The target was a mycobacterial protein containing an RNA polymerase sigma factor 70 region 4 type 2 domain, and the sequence used may cover only that part of the protein. Its binding site was a mostly helical surface with an adjoining loop, where hydrophobic side chains lay among charged and polar ones.

Target sequence: MKAQGIEALGALFDRAAVSEALDRLEQSHREVFVRAYCLRWTTRRIAADLNITEPVVKCRLHHALHALRRDLDYLLPHRR

Starting nanobody (VHH): EVQLVESGGGLVQAGGSLRLSCVASGIDFESFSMAWYRQPPGNERDWVATIVFSAPVYADSVKGRFTVSRDNAKNTLYLQMNSLEPEDTATYYCWDDKRDIWGQGTLVTVSS

None of these nanobodies was made or assayed, so every structure and every effect on binding is a prediction. Residues are numbered sequentially along each chain, not by an antibody scheme.

In the starting design, F32 of CDR1 lay against target I6, E7, G10 and R15. In CDR2, V52 met target I6, L22, V34 and C38, while F53 covered target R15, V18 and S19. Framework W47 rested on target R35, L39 and W41. Each variant was built on and compared with the best design so far, called the reference.

The first variant, F29E/T50I, increased predicted affinity. In CDR2, T50 had touched only target V34, whereas isoleucine also reached target L39, plausibly a better match for this nonpolar patch. Position 29 in CDR1 had no stable contact in either form. Elsewhere, salt bridges formed from E30 to target R15 and from K98 to target E7. Neither change could be credited alone, and both entered the reference.

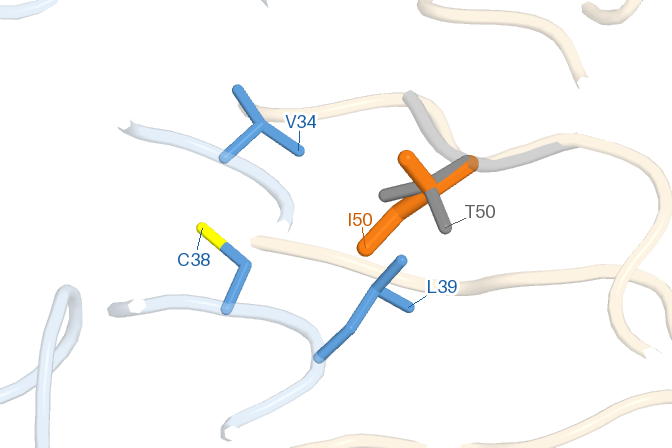
T50I is shown beside target V34, C38 and L39, with the old side chain gray, the new one orange and target residues blue. Only one of the repeated predictions is pictured each time, with dashes for its possible hydrogen bonds; only those that persist from model to model count as bonds in the text.

With D97G in CDR3, computed binding went up. The aspartate had formed a salt bridge with target R40, and glycine replaced it with a backbone hydrogen bond to the same residue. Nearby, W95 settled against target C38 and L39. Removing the side chain may have let the loop approach more closely, which can be worth more than a charge pair. D97G was carried forward.

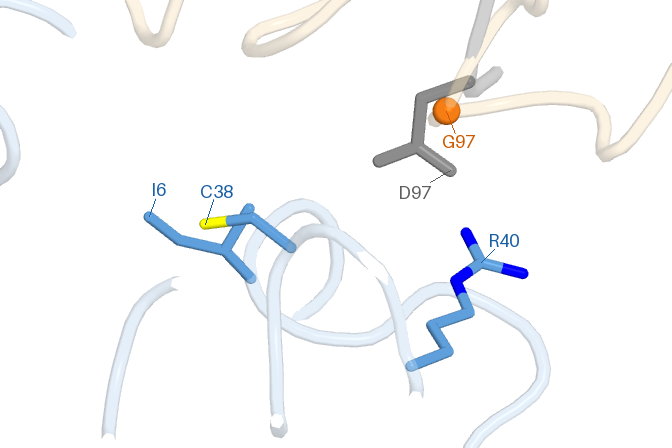
D97G is shown with target I6, C38 and R40.

A55T/P56T/K98R left predicted affinity about the same. In CDR2, T55 gained a hydrogen bond to target D23 that alanine could not make, while position 56 still had no lasting partner. In CDR3, arginine reproduced the lysine's contact and salt bridge with target E7, as expected of a swap that preserves charge. The reference was unchanged.

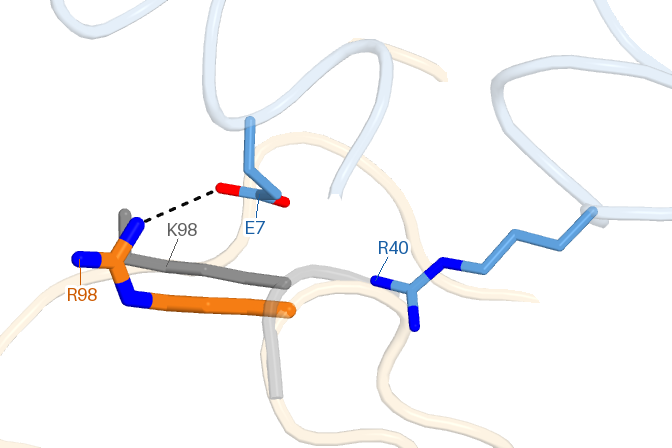
K98R is shown with target E7 and R40.

S31L/G97A ranked far lower. In the reference, the backbones of S31 in CDR1 and G97 were hydrogen-bonded to target R15 and R40, respectively. Both bonds disappeared, the new residues only grazed the target, and the nanobody shifted on the site. With two loops altered at once, this variant could not show which change was responsible.

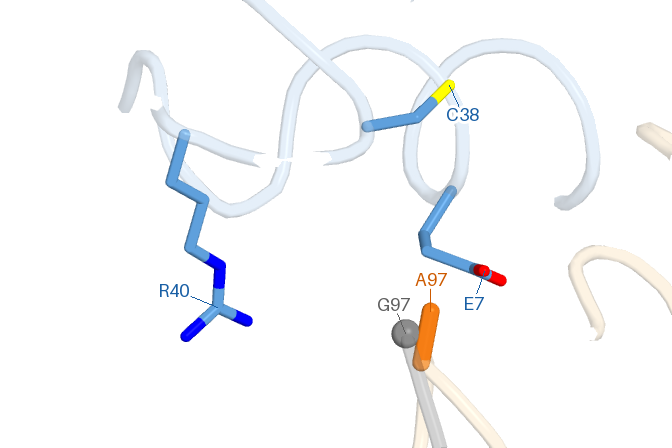
G97A is shown with target E7, C38 and R40.

S33N, in CDR1, was predicted to be damaging. The serine had only brushed target I6, E7 and C38, whereas asparagine pressed against target C38 and hydrogen-bonded to its backbone. The contacts did not explain the decline, a reminder that an extra hydrogen bond need not improve a design.

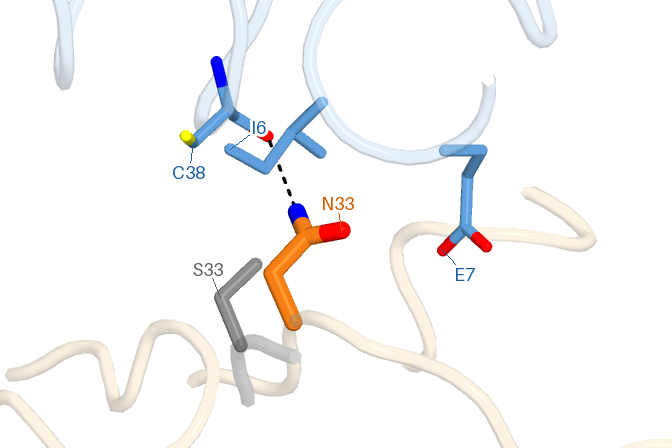
S33N is shown with target I6, E7 and C38.

Predicted affinity decreased sharply with G97M. Where glycine had offered its backbone to target R40, methionine left the nanobody without any reliably modelled placement. The likely reading was that this part of CDR3 had little room for a long side chain, or needed a backbone shape that glycine adopts most easily.

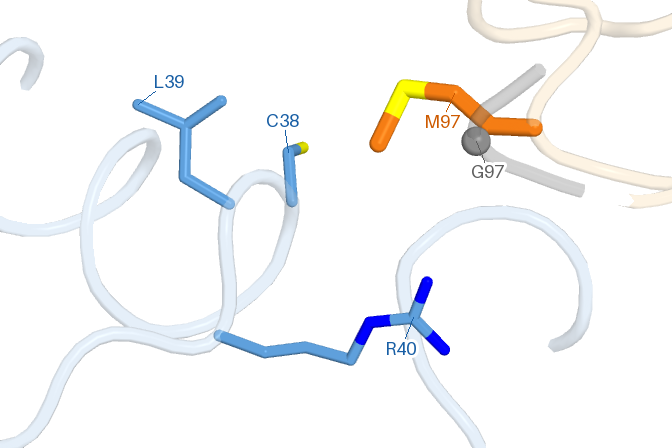
G97M is shown with target C38, L39 and R40.

For I50T/K98Y, computed binding went down steeply. I50 had been touching target C38 and L39, and the smaller, more polar threonine kept only the latter. Y98 spread over target M1, A3 and E7 but could not preserve the lysine's salt bridge. Lost hydrophobic contact and lost charge pairing may both have contributed.

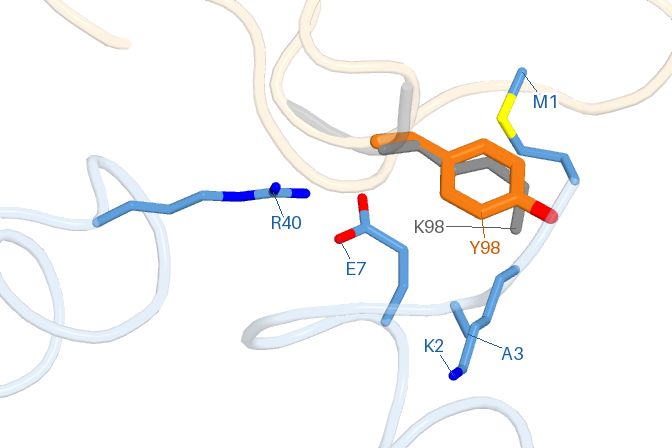
K98Y is shown with target M1, A3 and E7.

S33T/F53A was predicted to be severely damaging. The F53 ring had spanned target I6, R15, V18 and S19, and alanine reached only the last of these. T33 gained a backbone hydrogen bond to target E7, but in CDR3 both W95 and G97 lost their contacts. Emptying the space under the ring was a plausible cause, although the two changes were not separated.

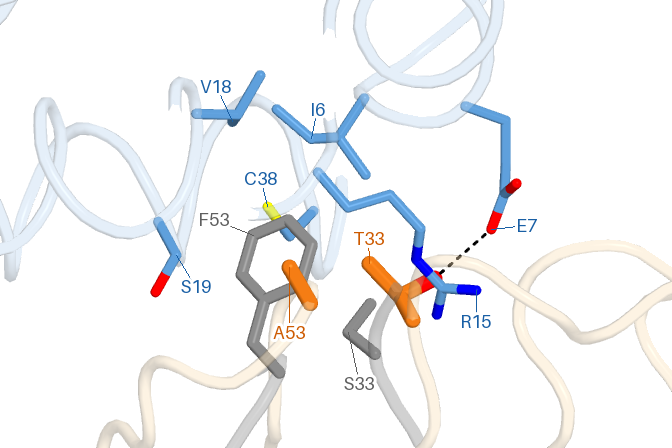
F53A and S33T are shown with target I6, E7, R15, V18, S19 and C38.

S33N/A55T ranked level with the reference and was not adopted. N33 again bonded to the backbone of target C38. T55, replacing an alanine with no regular contact, hydrogen-bonded to target S19 and D23 and touched target L22. Since S33N alone had ranked lower, A55T appeared to offset its cost.

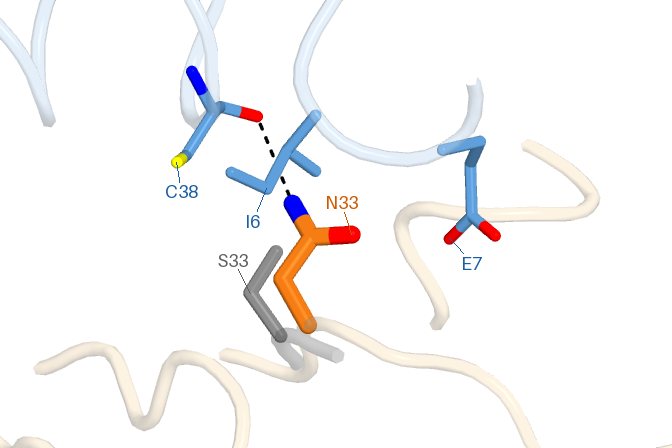
S33N is shown beside target I6, E7 and C38.

F32L/S33N decreased predicted affinity. Leucine retained the phenylalanine's contacts with target I6, E7 and R15 but no longer covered target G10, where the lack of a side chain can leave room for a flat ring. N33 leaned on target I6 and C38. Because S33N had been unfavorable by itself, the effect of F32L remained uncertain.

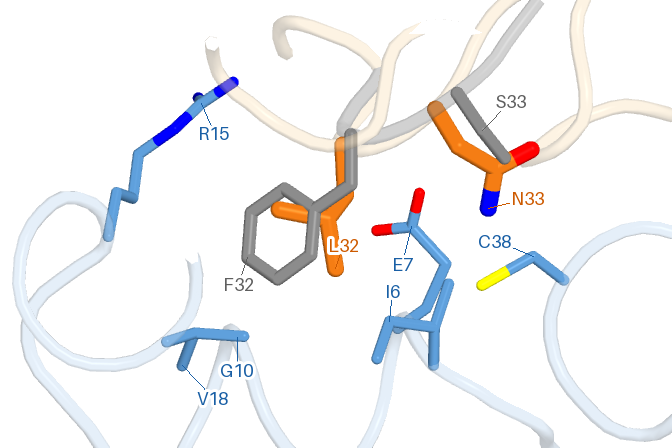
F32L and S33N are shown with target I6, E7, G10, R15 and C38.

A35L/W95N/G97P ranked far below the reference. At the end of CDR1, position 35 only skimmed target L39 with either side chain. N95 gave up the tryptophan's contacts with target C38 and L39, P97 lost the backbone bond to target R40, and the nanobody moved. Removing a broad aromatic surface and stiffening the loop probably disengaged this stretch of CDR3, though no single change could be blamed.

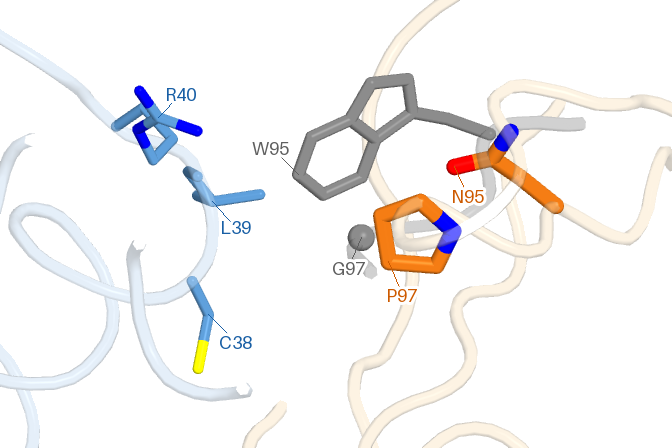
W95N and G97P are shown with target C38, L39 and R40.

Computed binding went down with S33Y. Unlike serine, tyrosine made full contact with target I6, E7 and C38, and it added a hydrogen bond to target R40. However, neighboring F32 lost its contact with target I6 and its backbone bond to target E7, and I50 left target C38. The large ring seemed to win its contacts at the expense of existing ones.

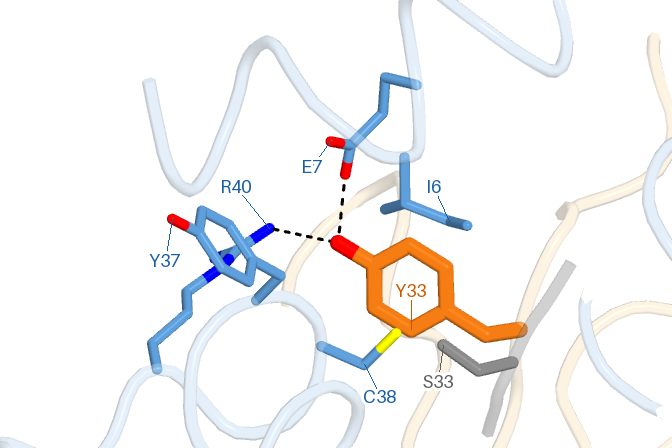
S33Y is shown with target I6, E7, C38 and R40.

F53L was predicted to be tolerated, with no clear gain, so the reference stayed. Leucine gave up target I6 but still covered target R15, V18 and S19. This suggested that position 53 did not require an aromatic ring, provided enough hydrophobic bulk remained.

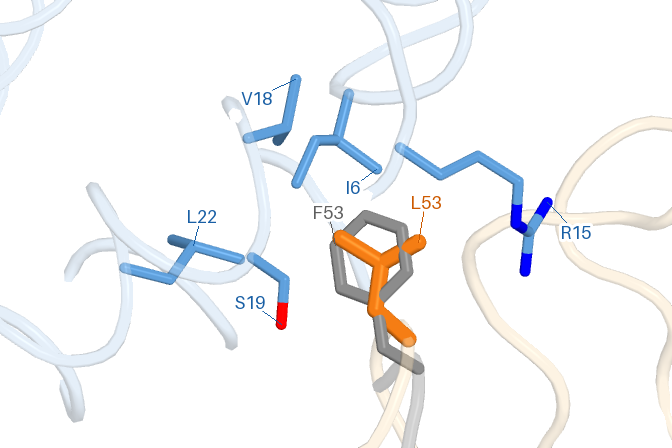
F53L is shown with target I6, R15, V18 and S19.

S31L alone caused a large decrease in predicted affinity. The backbone bond to target R15 vanished, and leucine found no stable contact in its place. F32 also lost target I6 and G10, along with its bond to target E7. Serine may therefore have supported the CDR1 shape that presented F32. This change was sufficient to account for the fall with S31L/G97A, leaving the effect of G97A unknown.

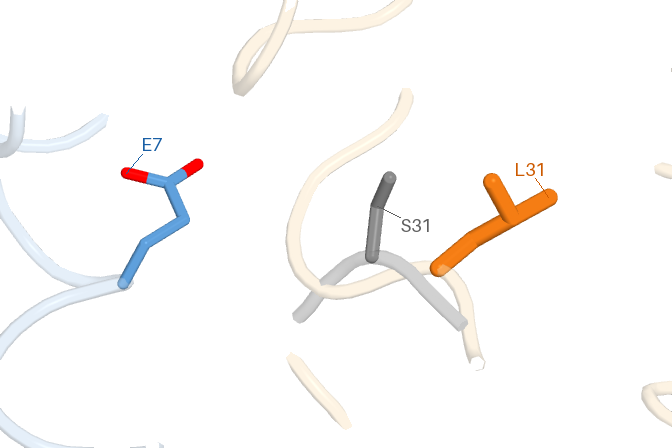
S31L is shown with target E7.

K98Y by itself ranked lower. Tyrosine lay against target M1 and E7, but the salt bridge to the latter was gone, suggesting that a positive side chain suited this spot better than a neutral ring. The decline was milder than with I50T/K98Y, which pointed to a contribution from isoleucine at position 50.

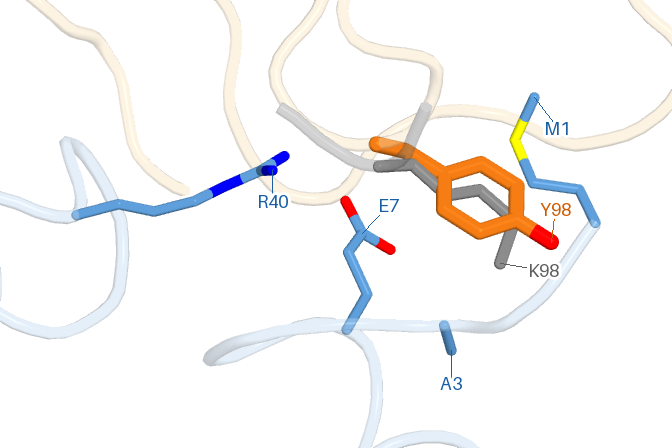
K98Y is shown with target M1, A3, E7 and R40.

E30D/F53I/A55T was predicted to be advantageous. In CDR1, the shorter D30 exchanged a salt bridge with target R15 for a backbone hydrogen bond. I53 held target R15, V18 and S19 while giving up target I6, and T55 added its bond to target D23. Around them, S54 bonded to target S19, and I50 and V57 met target V34, although K98 lost its salt bridge. A better seated CDR2 may explain the gain, but the individual shares were unresolved. All three changes entered the reference.

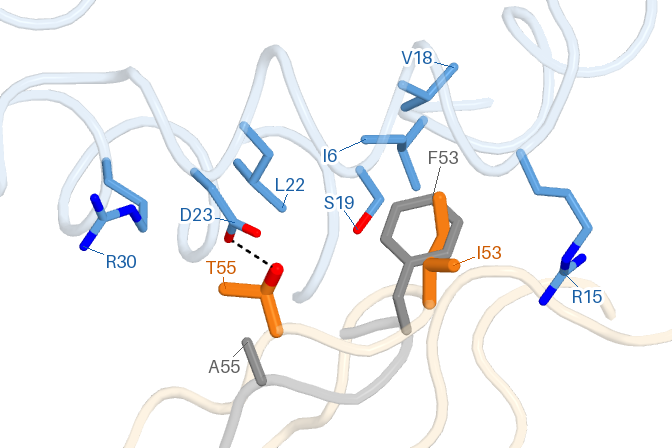
F53I and A55T are shown with target R15, V18, S19 and D23.

Against this new reference, S33L/I50T/I53F lowered computed binding. L33 touched target C38 but lost the backbone bond that S33 now made to target E7. T50 kept target V34 while losing target C38 and L39. F53 reached target I6 and G10 and left target S19, while D30 and F32 lost their backbone bonds. A disturbed CDR1 and thinner contact at position 50 were both possible causes, and the variant was set aside.

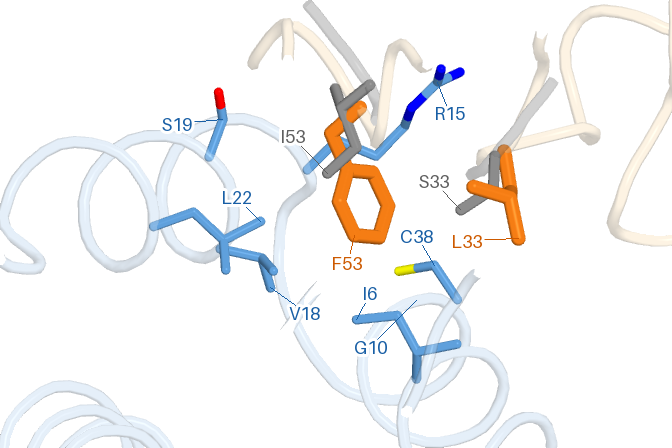
I53F and S33L are shown with target I6, G10, R15, V18 and C38.

The best design overall was therefore the reference carrying F29E/E30D/T50I/F53I/A55T/D97G. It ranked far higher than the starting nanobody, and its interface was predicted with confidence.

Final sequence: EVQLVESGGGLVQAGGSLRLSCVASGIDEDSFSMAWYRQPPGNERDWVAIIVISTPVYADSVKGRFTVSRDNAKNTLYLQMNSLEPEDTATYYCWDGKRDIWGQGTLVTVSS

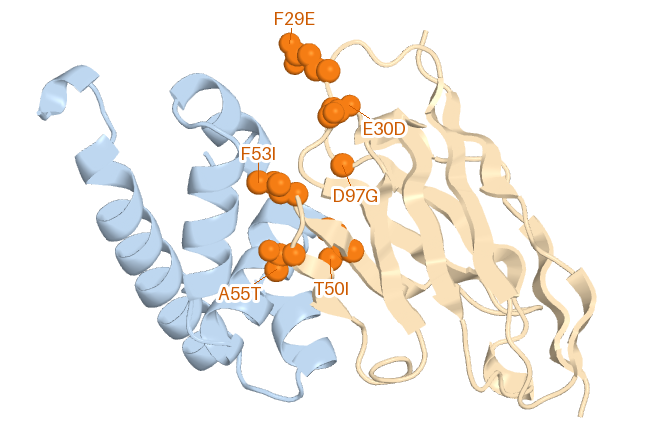
The whole final complex is shown with the target pale blue, the binder pale orange and the side chains that differ from the start as orange spheres.

Against this target, the predictions favored hydrophobic coverage of two patches. On one, aromatic F32 lay over target I6, E7, G10, R15 and V18, beside a bulky nonpolar residue at position 53, where isoleucine, leucine and phenylalanine all served. On the other, around target V34, C38 and L39, isoleucine appeared preferable to threonine at position 50, with the binder's Y37, W47, V52, V57 and W95 completing the cover.

Around these patches, the favored residues were small ones that allowed close hydrogen bonding: serines at 31 and 33, S54 and T55 facing target S19 and D23, and glycine at 97 against target R40. Lysine or arginine suited position 98 near target E7, and framework K63 paired with target E31, although some salt bridges were lost as designs improved. The predictions argued against leucine at 31, larger residues at 33, a long side chain at 97 and tyrosine at 98. Less directly, they also warned against stripping hydrophobic bulk from positions 53 and 95.